Designing a minibinder for a Rhizobium HTH rpiR-type domain-containing protein

Target sequence: MKQAHVSPPETLEELKSLIARRQIVFPDRLEQVARQVIERPEMVAFESAAEIARSCKVSQTTVLRLAQHCGLQTFAELRSMMRNHLQKVAMTHSEVTGRSKACAAPELG

Starting binder sequence: SAEEIREIMEDIREAIRIIILLMRKLRRNPDDEEFLRYLRRKLRRLIRSLRKLMRMYRRLRREEEEEEEEEEED

Structure prediction before any mutation:
């Protein structure tokens, strides 16, 4: 049987855990974009890199590089992670994302 | 190219499918009203984009077939 791959995160929860343990650290320029994307997985799941760049006031290249800083190879892999998370939200009884709790706080701490 | 447009269309269809699943799940939860408004707005924009891409795709496929057939020019 295949075992789970340990190094790159496979789920949003694993990505959050790596960030909390400081095993993934974003450069200052990327930190604000990373926080928004992680708090609002629907951004990567449903919006273009150009739309995300405009919303976060960064370049498209910065948005595309976000996947590599998350330990993934492509932005499409990051999008799949976020889409898989949202599909799980759609199938579970209780909320599992911060977005569904109406996380209105603009700041991350 | 027509193939690149097809790939974008498939990506949009996947997004639409997931949005619909989320809206069905969350419609009974009043805590999710703001998110539901976002999903509804995004759904309309994606459907509009998909329709535009379908027209482009059909036009490009038609142009490719006309070149292959060497049909009489207009």

All structures and binding effects described here are computer predictions, not measurements.

1. Q: In the binder's first helix, Ile19 rests against target Phe46; in its second, Arg45 forms a salt bridge with target Glu51. Would I19T with R45M be predicted to disrupt binding? A: Yes, severely. No reliable binding arrangement emerges. Threonine probably covers the aromatic ring less well, and methionine cannot pair with a charge, but their effects are not separated.

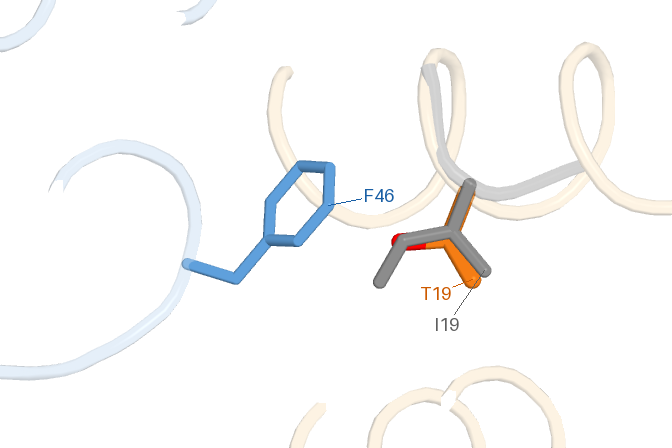
I19T is overlaid on the earlier pose near target Phe46, with the old side chain gray, the new one orange and the target blue. Dashes in these pictures mark polar contacts in a single prediction; some don't hold up in repeat predictions, and the text doesn't count them.

2. Q: Binder Lys25 lies against target Ala90 and hydrogen-bonds to the Thr92 backbone, while binder Leu46 grazes target Phe46. K25L with L46N: good idea or bad idea for binding? A: Good idea; predicted affinity rises. The binder shifts, Leu25 meets target Ala90 and Met91, and Asn46 hydrogen-bonds to the target's Phe46 backbone. Binder Asp11 also gains a salt bridge to target Arg79, while binder Leu22 loses some packing. A nonpolar side chain on a nonpolar patch and a new backbone bond could both help. Both substitutions are carried forward.

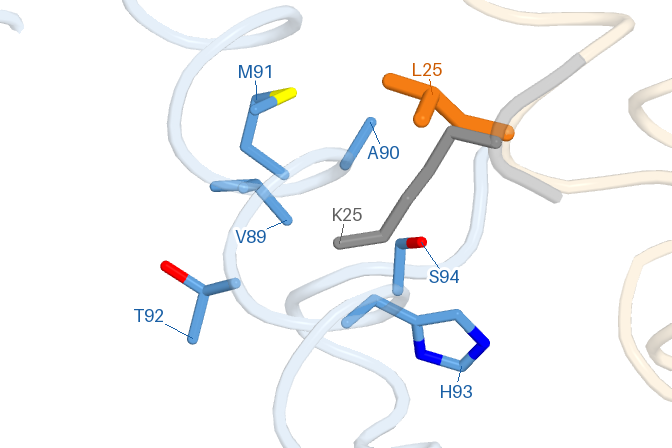
K25L is shown beside target residues Val89 through Ser94.

3. Q: Binder Ile19 contacts target Phe46, and binder Phe35 lies against target Glu42. What do I19P and F35L do to the modelled interaction? A: They loosen it drastically, leaving no credible complex. Proline lacks the backbone NH that a helix needs, so it may distort the first helix as well as remove the isoleucine contact. The smaller Leu35 could also contribute.

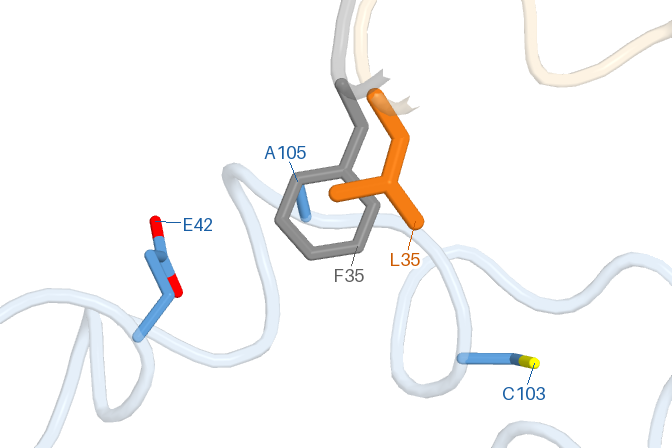
F35L is overlaid on the earlier pose near target Glu42, Cys103 and Ala105.

4. Q: Binder Ile18 contacts target Phe46, Arg83 and Gln87; Leu22 contacts target Phe46 and Leu86; and loop residue Asn29 brushes target His93. How do I18Y, L22V and N29Q affect the computed favourability of binding? A: It goes down sharply, and the binder cannot be placed with confidence. Tyrosine may crowd the space beside Phe46 while valine underfills it, though no single substitution can be blamed.

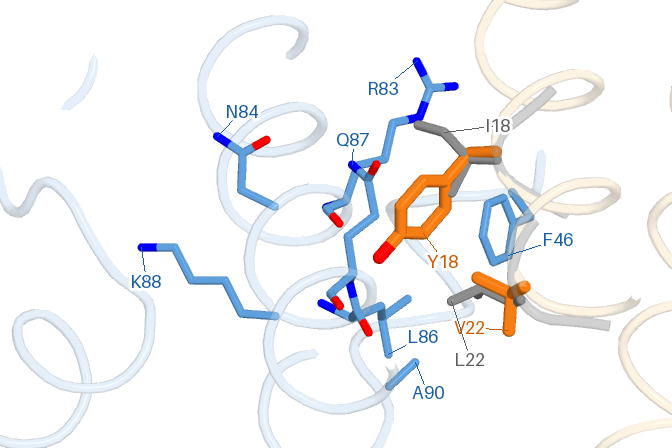
I18Y and L22V are overlaid on the earlier pose near target Phe46, Arg83, Leu86 and Gln87.

5. Q: Binder Ala15 sits just within reach of target Ala45, Phe46 and Arg83, and binder Leu25 covers target Ala90 and Met91. Would A15W with L25Y be expected to disrupt binding? A: Yes, badly. The model finds no dependable pose. Both substitutions add large rings close to the target, and either might hold the first helix away from the surface.

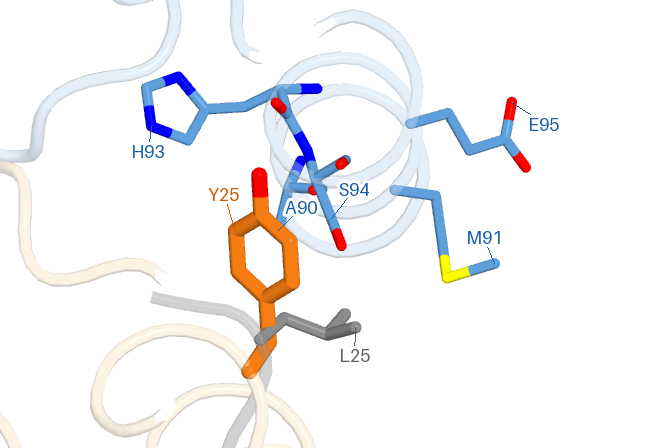
L25Y is overlaid on the earlier pose near target Ala90, Met91 and Ser94.

6. Q: Binder Asp11 forms salt bridges with target Arg79 and Arg83, and binder Leu22 nestles against target Phe46 and Leu86. D11E with L22M: good idea or bad idea? A: Bad idea; predicted binding drops. Glu11 keeps only the Arg79 bridge, while Met22 retains leucine's partners and adds target Ala90. The longer, more flexible side chains may fit less precisely, despite the extra contact.

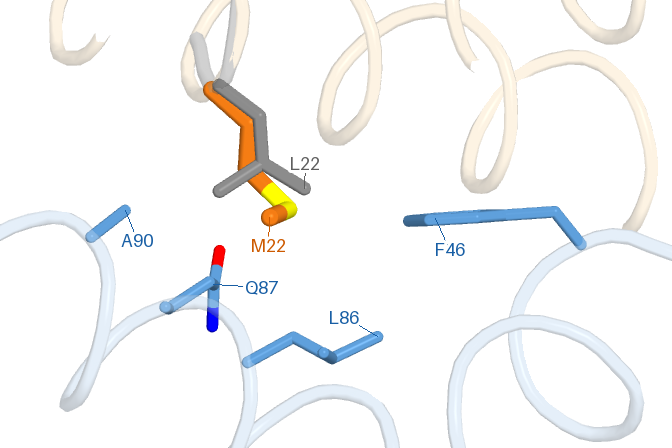
L22M is shown with target Phe46, Leu86, Gln87 and Ala90.

7. Q: Binder Leu21 leans on target Gln87, loop residue Asp32 hydrogen-bonds to target His93, and Ser49 has no lasting target contact. What do L21R, D32F and S49R do to the predicted interaction? A: They tighten it. Arg21 hydrogen-bonds to Gln87, Arg49 skims target Ser48, and Phe32 settles among target Val89, His93, Pro106 and Leu108. Binder Asp31 and Phe35 also reach Pro106 and Leu108, respectively, although binder Lys42 loses its bridge to target Glu51. Burying a ring in this largely nonpolar patch is a plausible explanation, but it is not tested alone. All three substitutions join the best design so far.

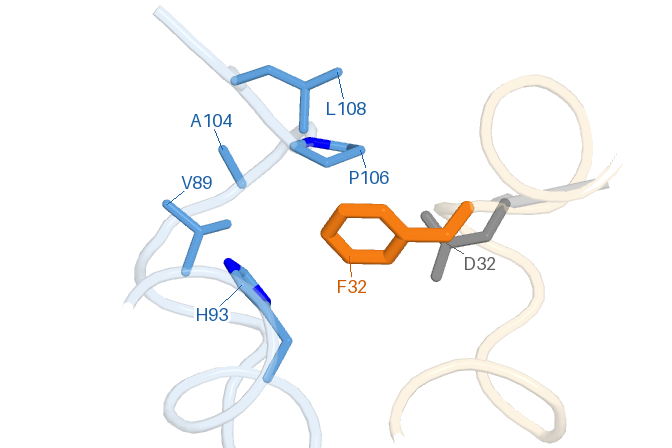
D32F is shown with target Val89, His93, Pro106 and Leu108.

8. Q: Binder Asp11 pairs with target Arg79 and Arg83; in the binder's loop, Asn29 grazes target His93 and Asp31 touches target Pro106. How do D11S, N29K and D31E affect the computed favourability of binding? A: It is essentially unaffected. Ser11 hydrogen-bonds to Arg83, Lys29 meets target Ser94, and Glu31 moves to target Ser100. These contacts may offset the lost salt bridges. The variant is not kept.

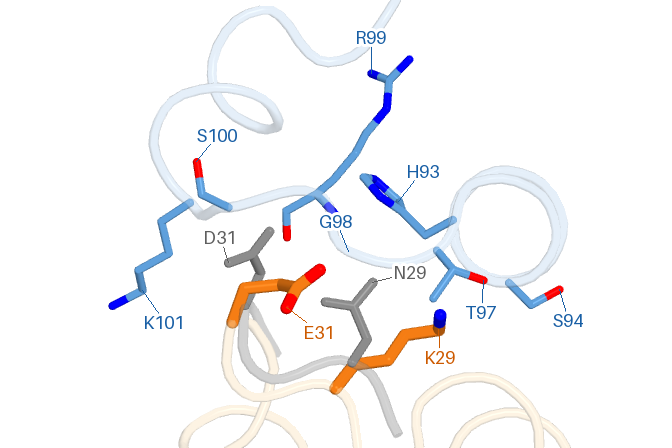
D31E and N29K are shown near target His93, Ser94 and Ser100.

9. Q: Binder Arg21 hydrogen-bonds to target Gln87, Leu22 contacts target Phe46, Leu86 and Gln87, and Lys42 forms a salt bridge with target Glu47. Would R21Y, L22F and K42L be predicted to disrupt binding? A: Yes, heavily; no convincing complex remains. Phenylalanine may overfill position 22, and leucine offers Glu47 no countercharge. Valine, methionine and phenylalanine at 22 all appear in poorer variants, suggesting that leucine's shape matters, though other substitutions always accompany them.

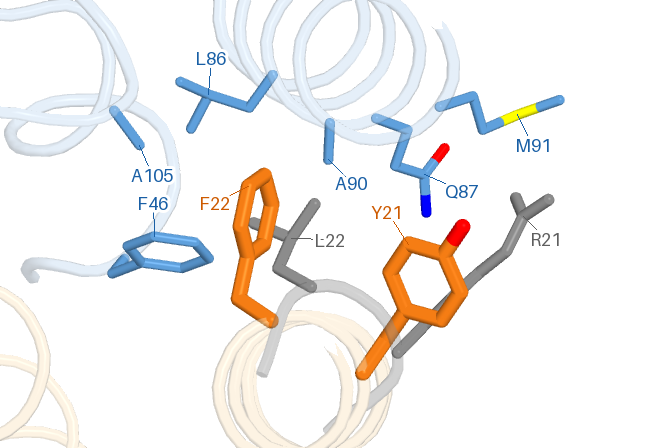
L22F and R21Y are overlaid on the earlier pose near target Phe46, Leu86, Gln87 and Ala90.

10. Q: Binder Ala15 lightly touches target Ala45, Phe46 and Arg83, and Ile19 rests on Phe46. Binder Tyr38 lies against target Glu42 and hydrogen-bonds to its backbone and to target Glu47. A15V, I19K and Y38N: good idea or bad idea? A: Bad idea; predicted binding falls steeply. Val15 and Lys19 both touch Phe46, but Asn38 has no steady partner. The binder shifts, and its Leu39, Lys42 and Arg45 lose contacts. Asparagine is probably too short to do tyrosine's job, and lysine brings a charge to a nonpolar site.

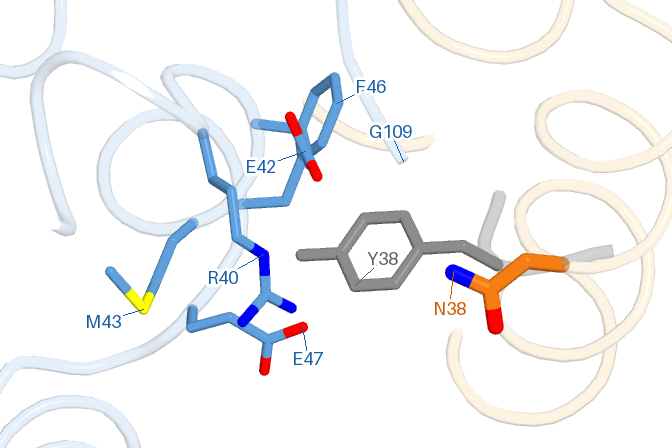
Y38N is shown near target Glu42, Met43, Phe46 and Glu47.

11. Q: Binder Glu33, Arg58 and Glu71, all in the second helix, make no persistent target contact. What do E33A, R58A and E71D do to the modelled interaction? A: Nothing notable; it holds. The new residues also stay clear of the target, which likely explains the indifference. The best design so far stands.

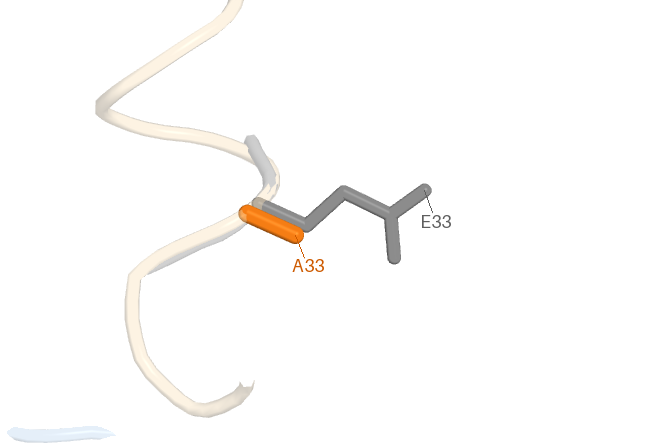
E33A is shown with no target residue close enough to draw.

12. Q: Binder Asp11 bridges to target Arg79 and Arg83, while binder Glu14 only skims Arg83. How do D11S and E14W affect the computed favourability of binding? A: It goes down a long way. Trp14 lies against target Ser80 and Arg83, and Ser11 keeps only faint contact with Arg83. Since D11S is tolerated in variant 8, suspicion falls on tryptophan or the combination. The ring may obstruct hydrogen bonding to Arg83, and both nearby negative charges are gone.

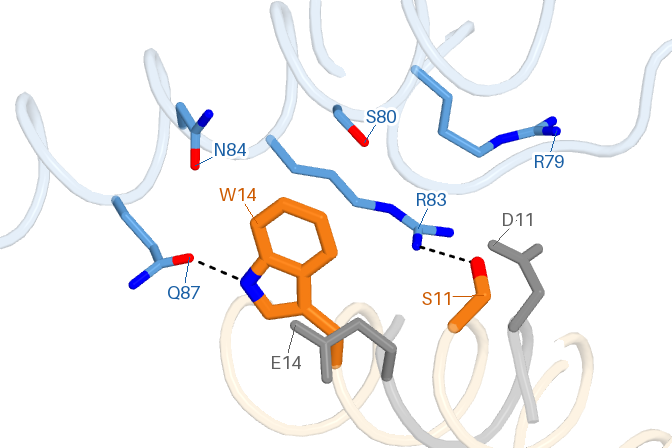
E14W and D11S are shown near target Arg79, Ser80 and Arg83.

13. Q: Binder Ala15 brushes target Ala45, Phe46 and Arg83, and binder Asp31 rests on target Pro106. Would A15G with D31E be expected to disrupt binding? A: No, predicted binding looks undisturbed. Gly15 still grazes Phe46 and Arg83, and Glu31 keeps the Pro106 contact. Alanine's methyl group apparently contributes little. Neither substitution is adopted.

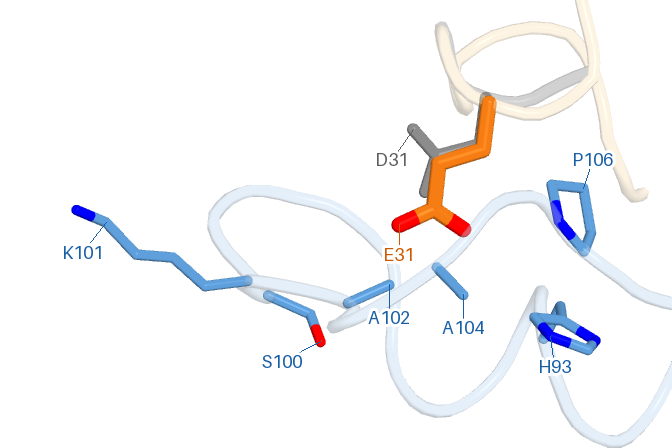
D31E is shown near target His93, Ser100 and Pro106.

14. Q: Binder Asp11 forms salt bridges with target Arg79 and Arg83, Lys42 with target Glu47, and Arg45 with target Glu51. D11N, K42R and R45A: good idea or bad idea? A: Neither, really; predicted binding holds steady. Asn11 hydrogen-bonds to Arg83, and Ala45 makes no stable contact. Arg42 lies along Glu47, bonds to the target's Phe46 backbone and takes over the Glu51 bridge, so it probably covers for Arg45. The best design so far is unchanged.

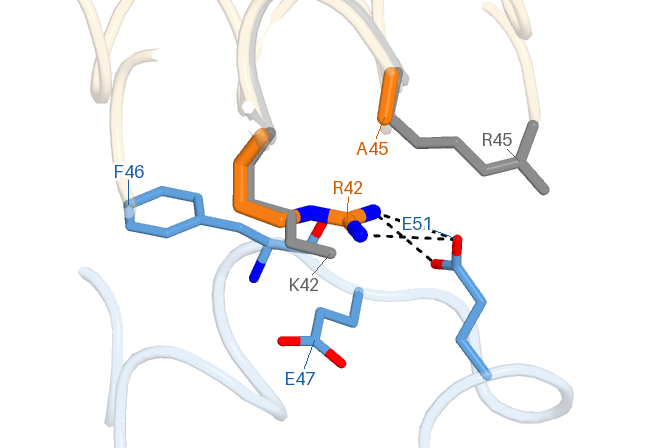
K42R and R45A are shown with target Phe46, Glu47 and Glu51.

15. Q: Binder Glu3 has no regular target contact, and Ala15 just reaches target Ala45, Phe46 and Arg83. What do E3R and A15G do to the predicted interaction? A: Very little. Arg3 stays off the target, and Gly15 remains in light contact with Phe46 and Arg83. Given the poor variants containing valine or tryptophan, position 15 may simply need to be small. This variant is not retained.

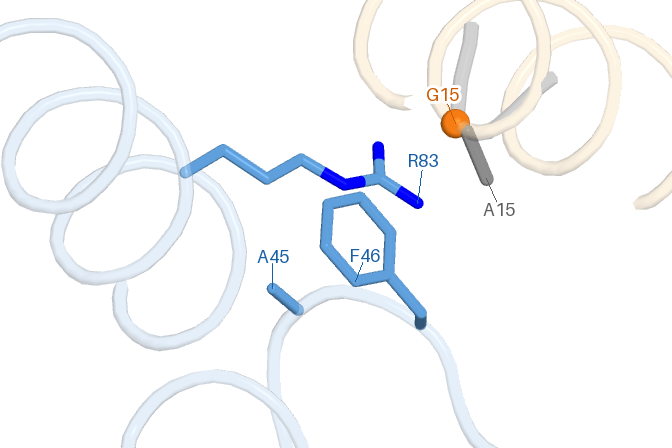
A15G is shown with target Ala45, Phe46 and Arg83.

16. Q: Binder Asn29 grazes target His93, and binder Lys42 lies along target Glu47 in a salt bridge. How do N29E and K42Y affect the computed favourability of binding? A: It goes down. Glu29 hydrogen-bonds to His93 and touches target Thr97, while Tyr42 contacts target Glu42 and Phe46 and hydrogen-bonds to Glu47. However, binder Leu25, Asp31 and Phe32 each lose a contact. Removing a positive charge beside acidic residues, or unsettling the loop, may outweigh the gains.

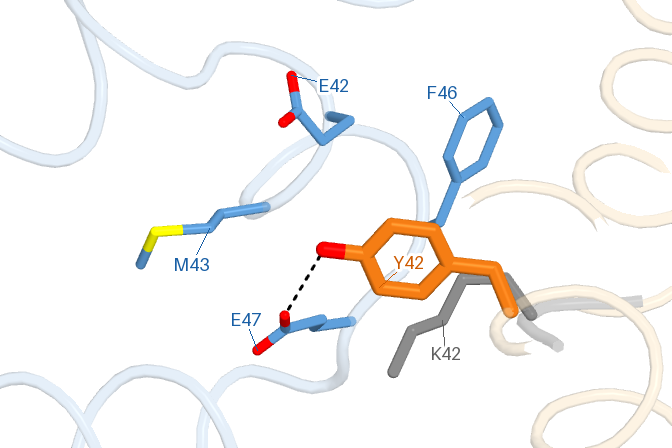
K42Y is shown with target Glu42, Met43, Phe46 and Glu47.

The best design overall is variant 7, which carries L21R, K25L, D32F, L46N and S49R. It is predicted to bind better than the starting design, with a confidently modelled interface.

Final binder sequence: SAEEIREIMEDIREAIRIIIRLMRLLRRNPDFEEFLRYLRRKLRRNIRRLRKLMRMYRRLRREEEEEEEEEEED

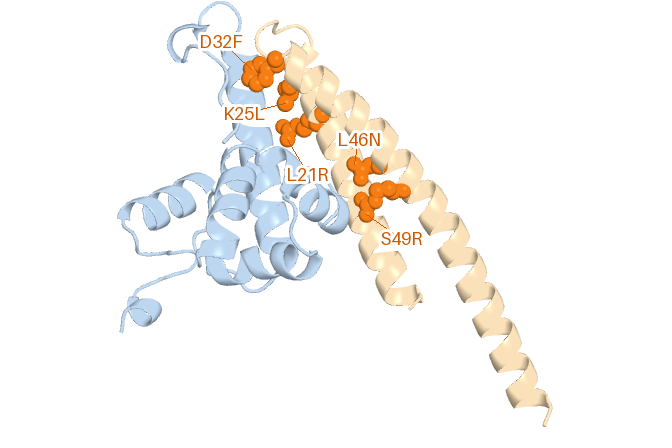
The final complex shows the target in pale blue, the binder in pale orange and the side chains that differ from the start as orange spheres.

What does this target want? The predictions favor aliphatic side chains around target Phe46, supplied by binder Ile18, Ile19, Leu22 and Leu39, with alanine or glycine at binder position 15. They also favor leucines at 25 and 26 over target Ala90, and phenylalanines at 32 and 35 toward the patch around target Leu108.

Around this core, the favored binder has Tyr38 bonding to target Glu42 and Glu47, Asn46 to the target's Phe46 backbone, and Arg21 to target Gln87. Lysine or arginine at binder position 42 suits the acidic Glu47 and Glu51. Aspartate at 11 complements target Arg79 and Arg83, though serine or asparagine can serve in some combinations.

The predictions argue against large rings at binder positions 14, 15, 18, 22 and 25, polar residues or proline at 19, a short side chain at 38 and an uncharged one at 42. Because the substitutions come in groups, each of these position-by-position preferences remains an inference.